# A helical minibinder against an HD domain-containing protein

The starting design was a 92-residue minibinder, modelled against a largely helical face of an HD domain-containing protein from Bacillota.

Target sequence: MRNTNIIYELPFIQAHLEELDSLEATRIYCRHNLEHFLSVARICYTLCLEQKVNIPKDLIYTTALLHDLGRVEEIKHGTSHDHASVDLAIQALTYTDYTAEEQASILKAIGNHRGRDVATTDDTFVQLFKQADNLSRDCYNCRVRDLCKWSDERKNLHIKY

Starting binder: MSAKELLKEVREATKGMSLEEIAAFGSKENPSMENFVASLEEKGFTKEELKKFAKEAKAEASKYDDEESFFTLVMLRLIENRLDKTEAELAQ

In silico complex, binder last:
């Protein structure tokens, strides 16, 4: 997990993680923090292993770490968090040894640009990452489940990962 | 010059490119990014204007969810990265 740890240790990444925790301190709904990001990474890697999809573990964890950090900019400025997360990711990826193809894969998954519908078959990693992000939500244990705007069909009402 | 004019130039530059091609365009060893920034300076953008307008153009592009706006945002961030790197090198 060489590249993921390089990114995690960047001062501006640490600052975003801390600021996001502060901005969401009173949030009653699902929070966006390192525990959530690592949950998404673990589920995505598990889905890859189950489906025999050969995506590097480091790349999956990098994507998960970066994918929602743009919520800081969204809360403060109203910028789409997907686009703000992509902007931050491009800056962070300059410190890694990922190839242009690997960087594009990370950016696609964060930016969700394959036609606005992650369910398309155009990119396997984007599909699995979006699925893992949804599965990371513990709706079966959520105190505010009945207030949540997700439909029951979208909610994870049973333990699956 | 203006953020809208920069946005137009960036959209034209990314026309027909894949995201893989855009990422490669901005790689450290690829002279294409330096040449593109130089061409913008020849059109009258100063380095200070490029930094300012790239931020404004990213904010504008971020309002839209279409593929073209996403590619534009990626390219604008790569331009900013190149400008920041050049400043650090000159400060040494």
């Amino acid at each position: 997990m060489r590249n993921t740890n390089i990114i995690y240790e960047l001062p501006f990444i640490q600052a975003h993680l801390e600021e996001l925790d502060s901005l969401e301190a009173t949030r009653i709904y699902c929070r966006h923090n390192l525990e959530h990001f690592l949950s998404v990474a673990r589920i995505c890697y598990t889905l890859c292993l189950e489906q025999k999809v050969n995506i590097p573990k480091d790349l999956i964890y990098t994507t998960a770490l970066l994918h929602d950090l743009g919520r800081v900019e969204e809360i403060k400025h109203g910028t789409s968090h997907d686009h703000a997360s992509v902007d931050l990711a491009i800056q962070a990826l300059t410190y890694t040894d990922y190839t242009a193809e690997e960087q594009a894969s990370i950016l696609k998954a964060i930016g969700n640009h394959r036609g606005r519908d992650v369910a398309t078959t155009d990119d396997t990693f984007v599909q699995l990452f979006k699925q893992a992000d949804n599965l990371s939500r513990d709706c079966y244990n959520c105190r505010v489940r009945d207030l949540c705007k997700w439909s029951d069909e979208r909610k994870n009402l049973h333990i699956k990962y | 010059m203006s953020a809208k004019e920069l946005l137009k130039e960036v959209r034209e530059a990314t026309k027909g490119m894949s995201l893989e091609e855009i990422a490669a365009f901005g790689s450290k060893e690829n002279p294409s990014m330096e040449n593109f920034v130089a061409s913008l300076e020849e059109k009258g953008f100063t380095k200070e204007e490029l930094k300012k307008f790239a931020k404004e153009a990213k904010a504008e592009a971020s309002k839209y969810d279409d593929e073209e706006s996403f590619f534009t945002l990626v390219m604008l961030r790569l331009i900013e990265n190149r400008l920041d790197k050049t400043e650090a090198e000159l400060a040494q």

On binder helix 2, L19, E20 and A23 covered a target patch formed by A100, E101, A104, L107 and K108. Helices 4 and 5 met the target's H83, V86, D87 and I90, with binder K58 and R77 both forming salt bridges to D87. Every structure and effect on binding described here came from computation rather than experiment.

## 1. E20D

Binder E20 lay against target E101 and A104 and formed a salt bridge with K108. The E20D mutant was predicted to bind more weakly than the starting design, which remained the working design. It could not be placed reliably on the target, so the idea that the shorter aspartate failed to reach K108 remained conjecture.

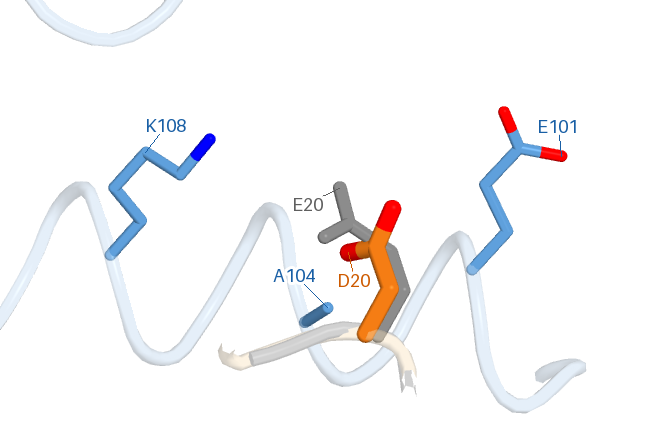
Binder mutation E20D beside target E101, A104 and K108, with the old side chain gray, the new one orange and target residues blue. Only one of the repeated predictions is pictured each time, with dashes for its possible hydrogen bonds; the discussion ignores those that don't recur across predictions.

## 2. A59E/S62K/D65N

On binder helix 4, A59 had no stable target contact and S62 rested on target H83, while loop residue D65 grazed target H83 and R116. The triple mutant was expected to bind less avidly than the working design and was dropped. Its binding geometry was uncertain, and no individual mutation could be blamed.

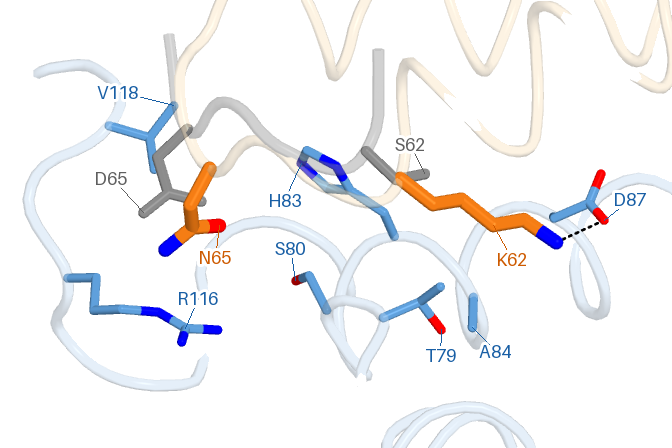
Binder mutations S62K and D65N, with target residues including H83, D87 and R116.

## 3. K58Q

Binder K58, on helix 4, paired with the carboxylate of target D87. The computed affinity of K58Q came out behind that of the working design. No dependable pose emerged, but neutral glutamine cannot form a salt bridge, which plausibly accounted for the loss.

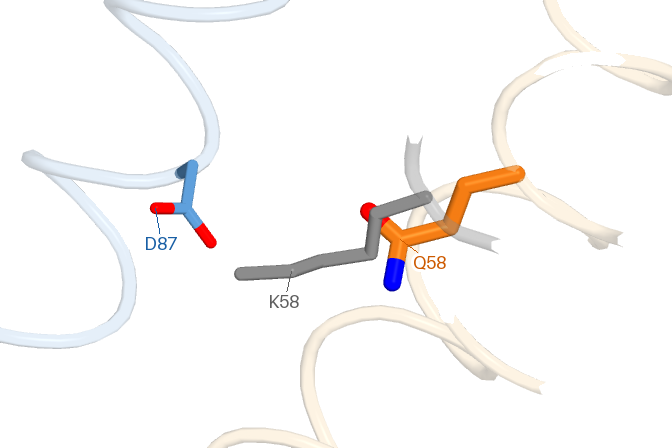
Binder mutation K58Q near target D87.

## 4. R77P

Binder R77, on helix 5, lay across target D87 and I90, forming an ion pair with the former. Modelled binding was weaker for R77P, and the working design stood. The mutant's placement was unresolved. Proline lacks both the positive charge and a backbone amide hydrogen, so it may have disturbed the helix as well as the ion pair.

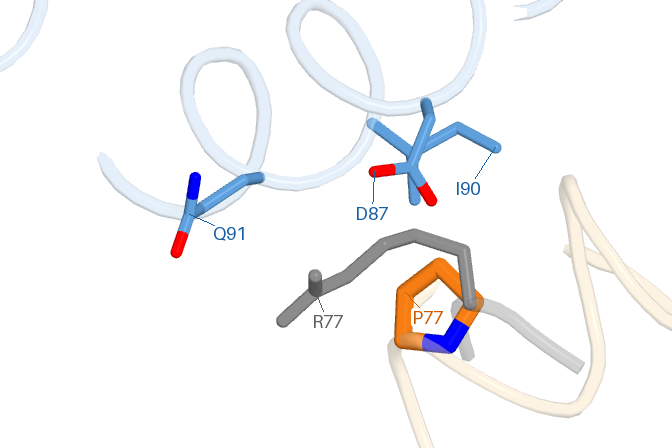
R77P laid onto the earlier design's pose, with target D87, I90 and Q91.

## 5. L19E/E20Y/A61T

Binder L19 touched target A104, L107 and K108. Its neighbour E20 met target E101, A104 and K108, while binder A61 only brushed target H83. This mutant was predicted to bind less avidly than the working design and was set aside. Without a trustworthy pose the cause stayed open, although a charge in place of the nonpolar L19 was one possibility.

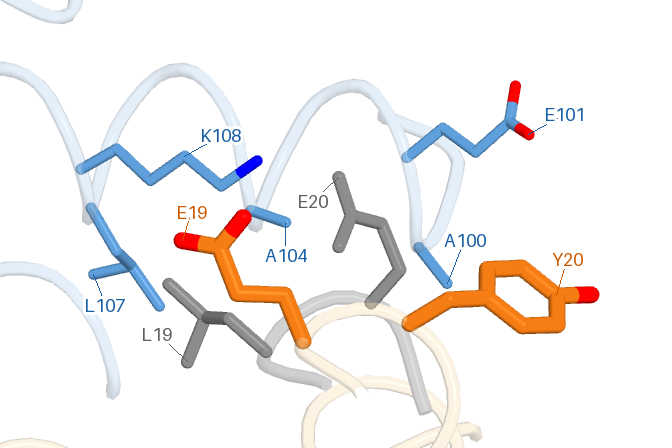
E20Y and L19E laid onto the earlier design's pose, with target A100, E101, A104, L107 and K108.

## 6. L73F

Binder L73, on helix 5, leaned on target H83. The predicted affinity of L73F came out far ahead, and it became the working design. Phenylalanine kept the H83 contact and also reached target V86 and D87. Its broad, flat ring probably covered this stretch of helix more fully than leucine could.

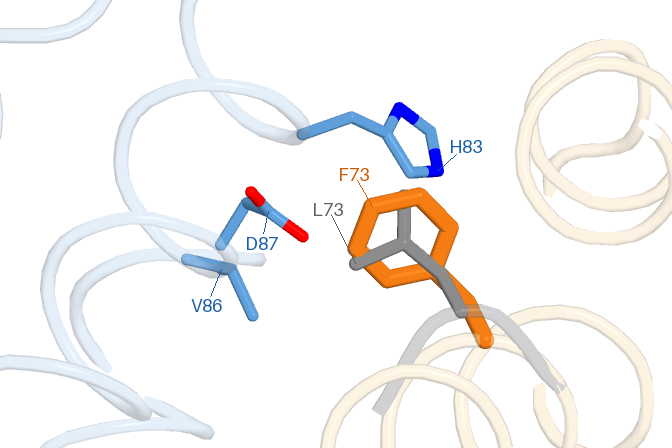
Binder mutation L73F with target H83, V86 and D87.

## 7. E20V

In the new working design, binder E20 still touched target E101 and A104 but no longer bridged to K108. The E20V mutant was computed to bind more tightly and was carried forward. Valine added a contact with target A100, and elsewhere binder N81 gained a hydrogen bond to the backbone of target I90. A compact nonpolar group probably suited the target's alanines, while removing a negative charge beside E101.

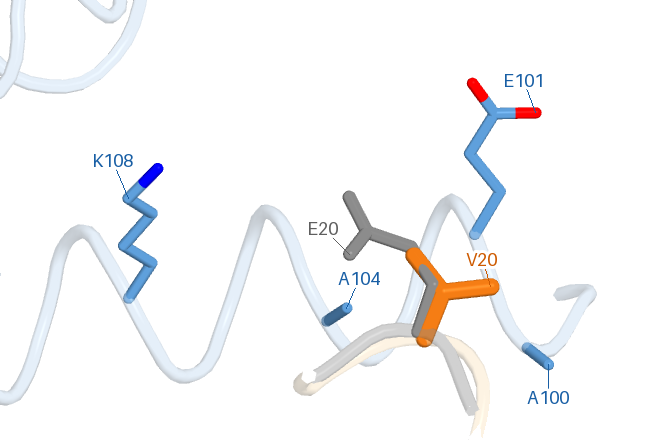
Binder mutation E20V with target A100, E101, A104 and K108.

## 8. V20I

Binder V20 sat against target A100, E101 and A104. The V20I mutant was expected to bind less avidly than the working design, so valine stayed. Isoleucine touched the same residues, and the contacts did not explain the difference.

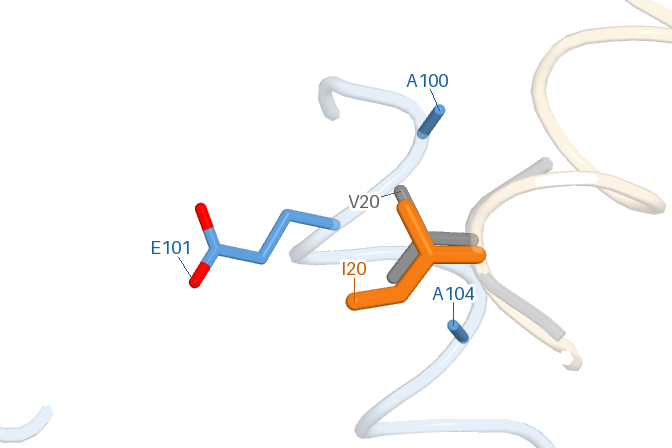
Binder mutation V20I with target A100, E101 and A104.

## 9. A23V/F71N/K85R

Binder A23, on helix 2, touched target A100, whereas binder F71 and K85, on helix 5, made no lasting target contact. The mutant's modelled affinity came out ahead, and all three mutations entered the working design. V23 now also reached target Q103 and A104, while N71 and R85 still lacked steady partners. Fuller packing by valine was a plausible cause, but the mutations were not tested separately.

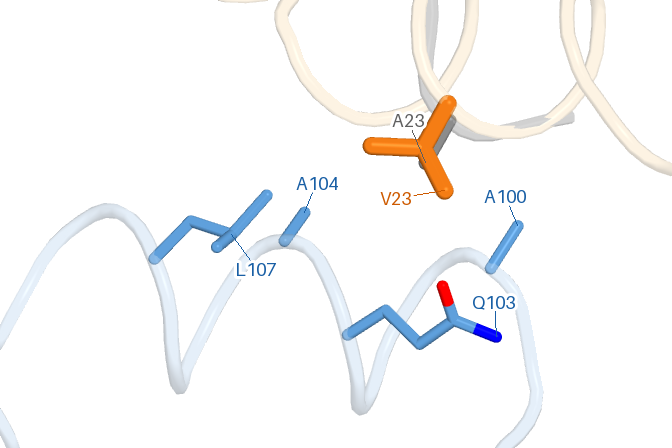
Binder mutation A23V with target A100, Q103, A104 and L107.

## 10. F70L/R77M/N81R

Along binder helix 5, F70 rested on target V86 and G111, R77 engaged target D87, I90 and Q91, and N81 hydrogen-bonded to the target backbone at I90. The mutant was predicted to bind far more weakly than the working design and was discarded.

L70 kept the same partners, but M77 lost the salt bridge and the Q91 contact, and R81 exchanged the hydrogen bond for contact with target T94. Binder F73 and L78 also parted from target D87 and I90, respectively, although binder L19 reached target L107. The lost polar interactions probably contributed, though each mutation's share was unknown.

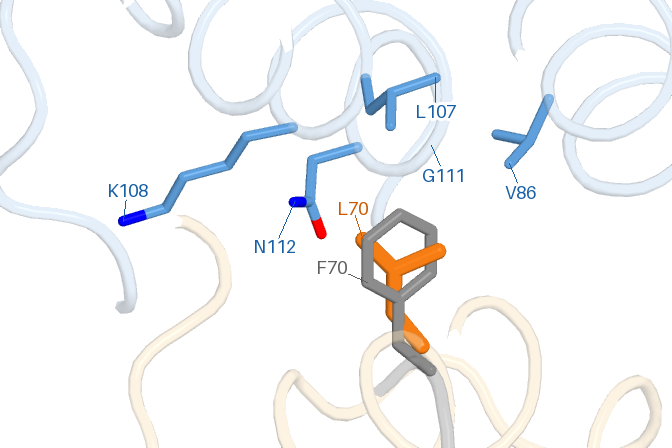
Binder mutation F70L, with target residues including V86, L107 and G111.

## 11. R77E

Binder R77 paired with target D87 and lay along I90 and Q91. Set against the working design, the computed affinity of R77E fell behind. Glutamate still touched D87 and I90, but likely replaced attraction to D87 with repulsion. Binder L78 and N81 also lost their hold on target I90.

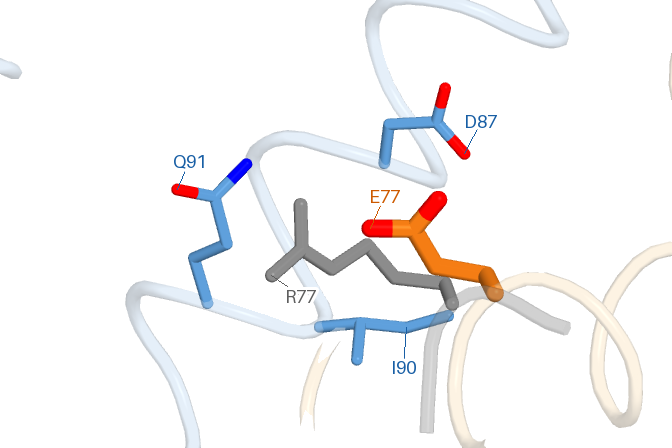
Binder mutation R77E with target D87, I90 and Q91.

## 12. L19D/V20W/K58E

Binder L19 contacted target A104 and K108, binder V20 covered target A100, E101 and A104, and binder K58 bridged to target D87. The mutant was expected to bind far less avidly than the working design and was not kept.

D19 gained a salt bridge with target K108, but W20 touched only target E101, and E58 had no stable partner. Binder L78 and N81 again left target I90. The new ion pair apparently could not offset the combined losses.

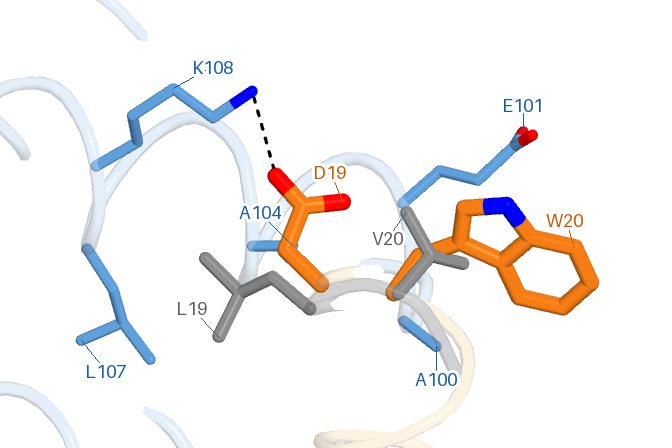
Binder mutations V20W and L19D with target A100, E101, A104, L107 and K108.

## 13. E80F

Binder E80, on helix 5, held its negative charge close to that of target D87. Predicted binding was weaker for E80F than for the working design, so glutamate remained. Phenylalanine found no steady target contact, and the hydrogen bond from binder N81 to target I90 disappeared. That loss may have outweighed any relief from repulsion.

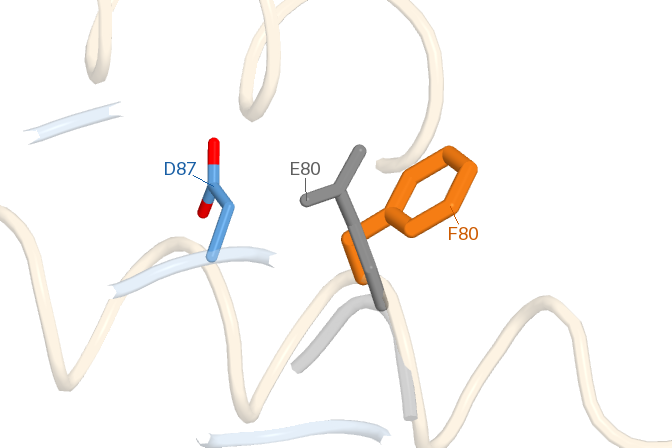
Binder mutation E80F with target D87.

## 14. E5D

Binder E5, on helix 1, made no persistent contact with the target. The modelled affinity of E5D came out about even, and the working design was unchanged. Aspartate likewise stayed clear of the target, which probably explained why this conservative exchange mattered little.

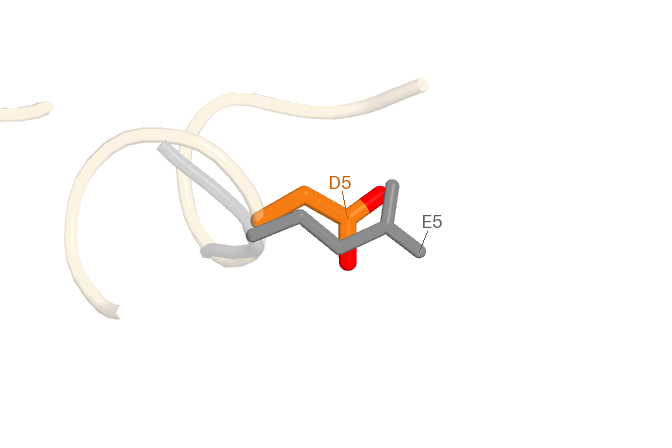
Binder mutation E5D, with no target residue close enough to be drawn.

## 15. K58Y

Binder K58 formed its salt bridge with target D87. The K58Y mutant was predicted to bind far more weakly than the working design. Tyrosine only skimmed target H83, A84 and D87. Binder F73 lost target D87, and binder V74 and L78 lost target I90, although binder F70 gained target K108. Besides removing the charge, the bulky ring may have unsettled the seating of helix 5.

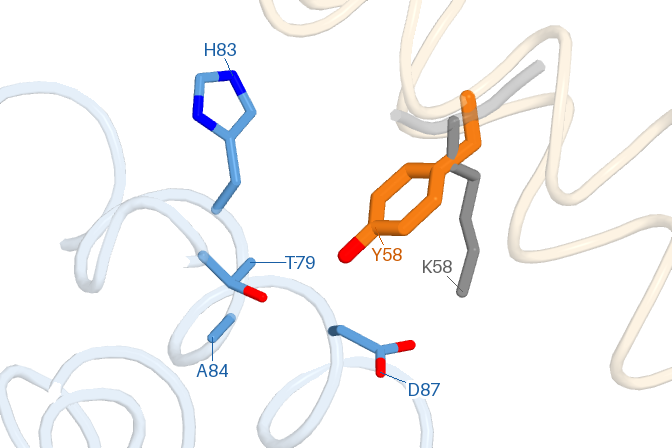
Binder mutation K58Y with target T79, H83, A84 and D87.

## The final design and the target's preferences

The best design carried E20V/A23V/F71N/L73F/K85R and was predicted to bind far more tightly than the start.

Final binder: MSAKELLKEVREATKGMSLVEIVAFGSKENPSMENFVASLEEKGFTKEELKKFAKEAKAEASKYDDEESFNTFVMLRLIENRLDRTEAELAQ

Its confidently modelled interface retained a hydrogen bond from binder K28 to the backbone of target T94 and included a salt bridge between binder D65 and target R114.

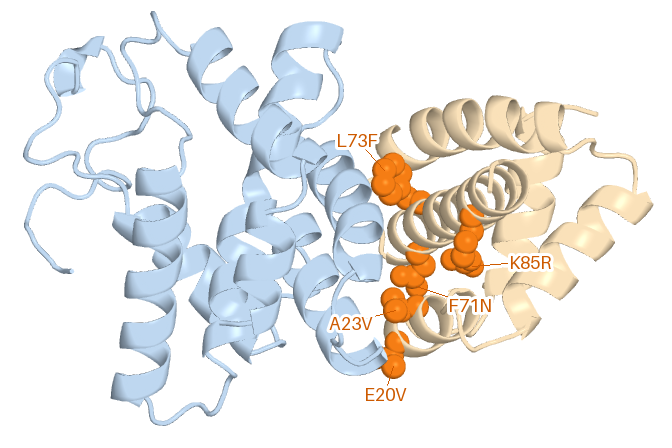
The final complex, with the target pale blue, the binder pale orange and side chains that differ from the start as orange spheres.

The predictions favored positive side chains at binder positions 58 and 77, both paired with target D87. Beside them, they favored phenylalanine at 73 against target H83 and V86, with binder V74 and L78 resting on target I90 and binder N81 bonded to its backbone. Over target A100 and A104, they favored a compact nonpolar residue: valine at binder position 20 and, less certainly, at 23.

The changes to avoid, by the same predictions, were loss of the positive charge at binder position 58, proline or glutamate at 77, and acidic or larger side chains in place of V20. Replacing binder E80 with phenylalanine was also disfavored, a reminder that removing an apparent charge conflict need not improve an interface.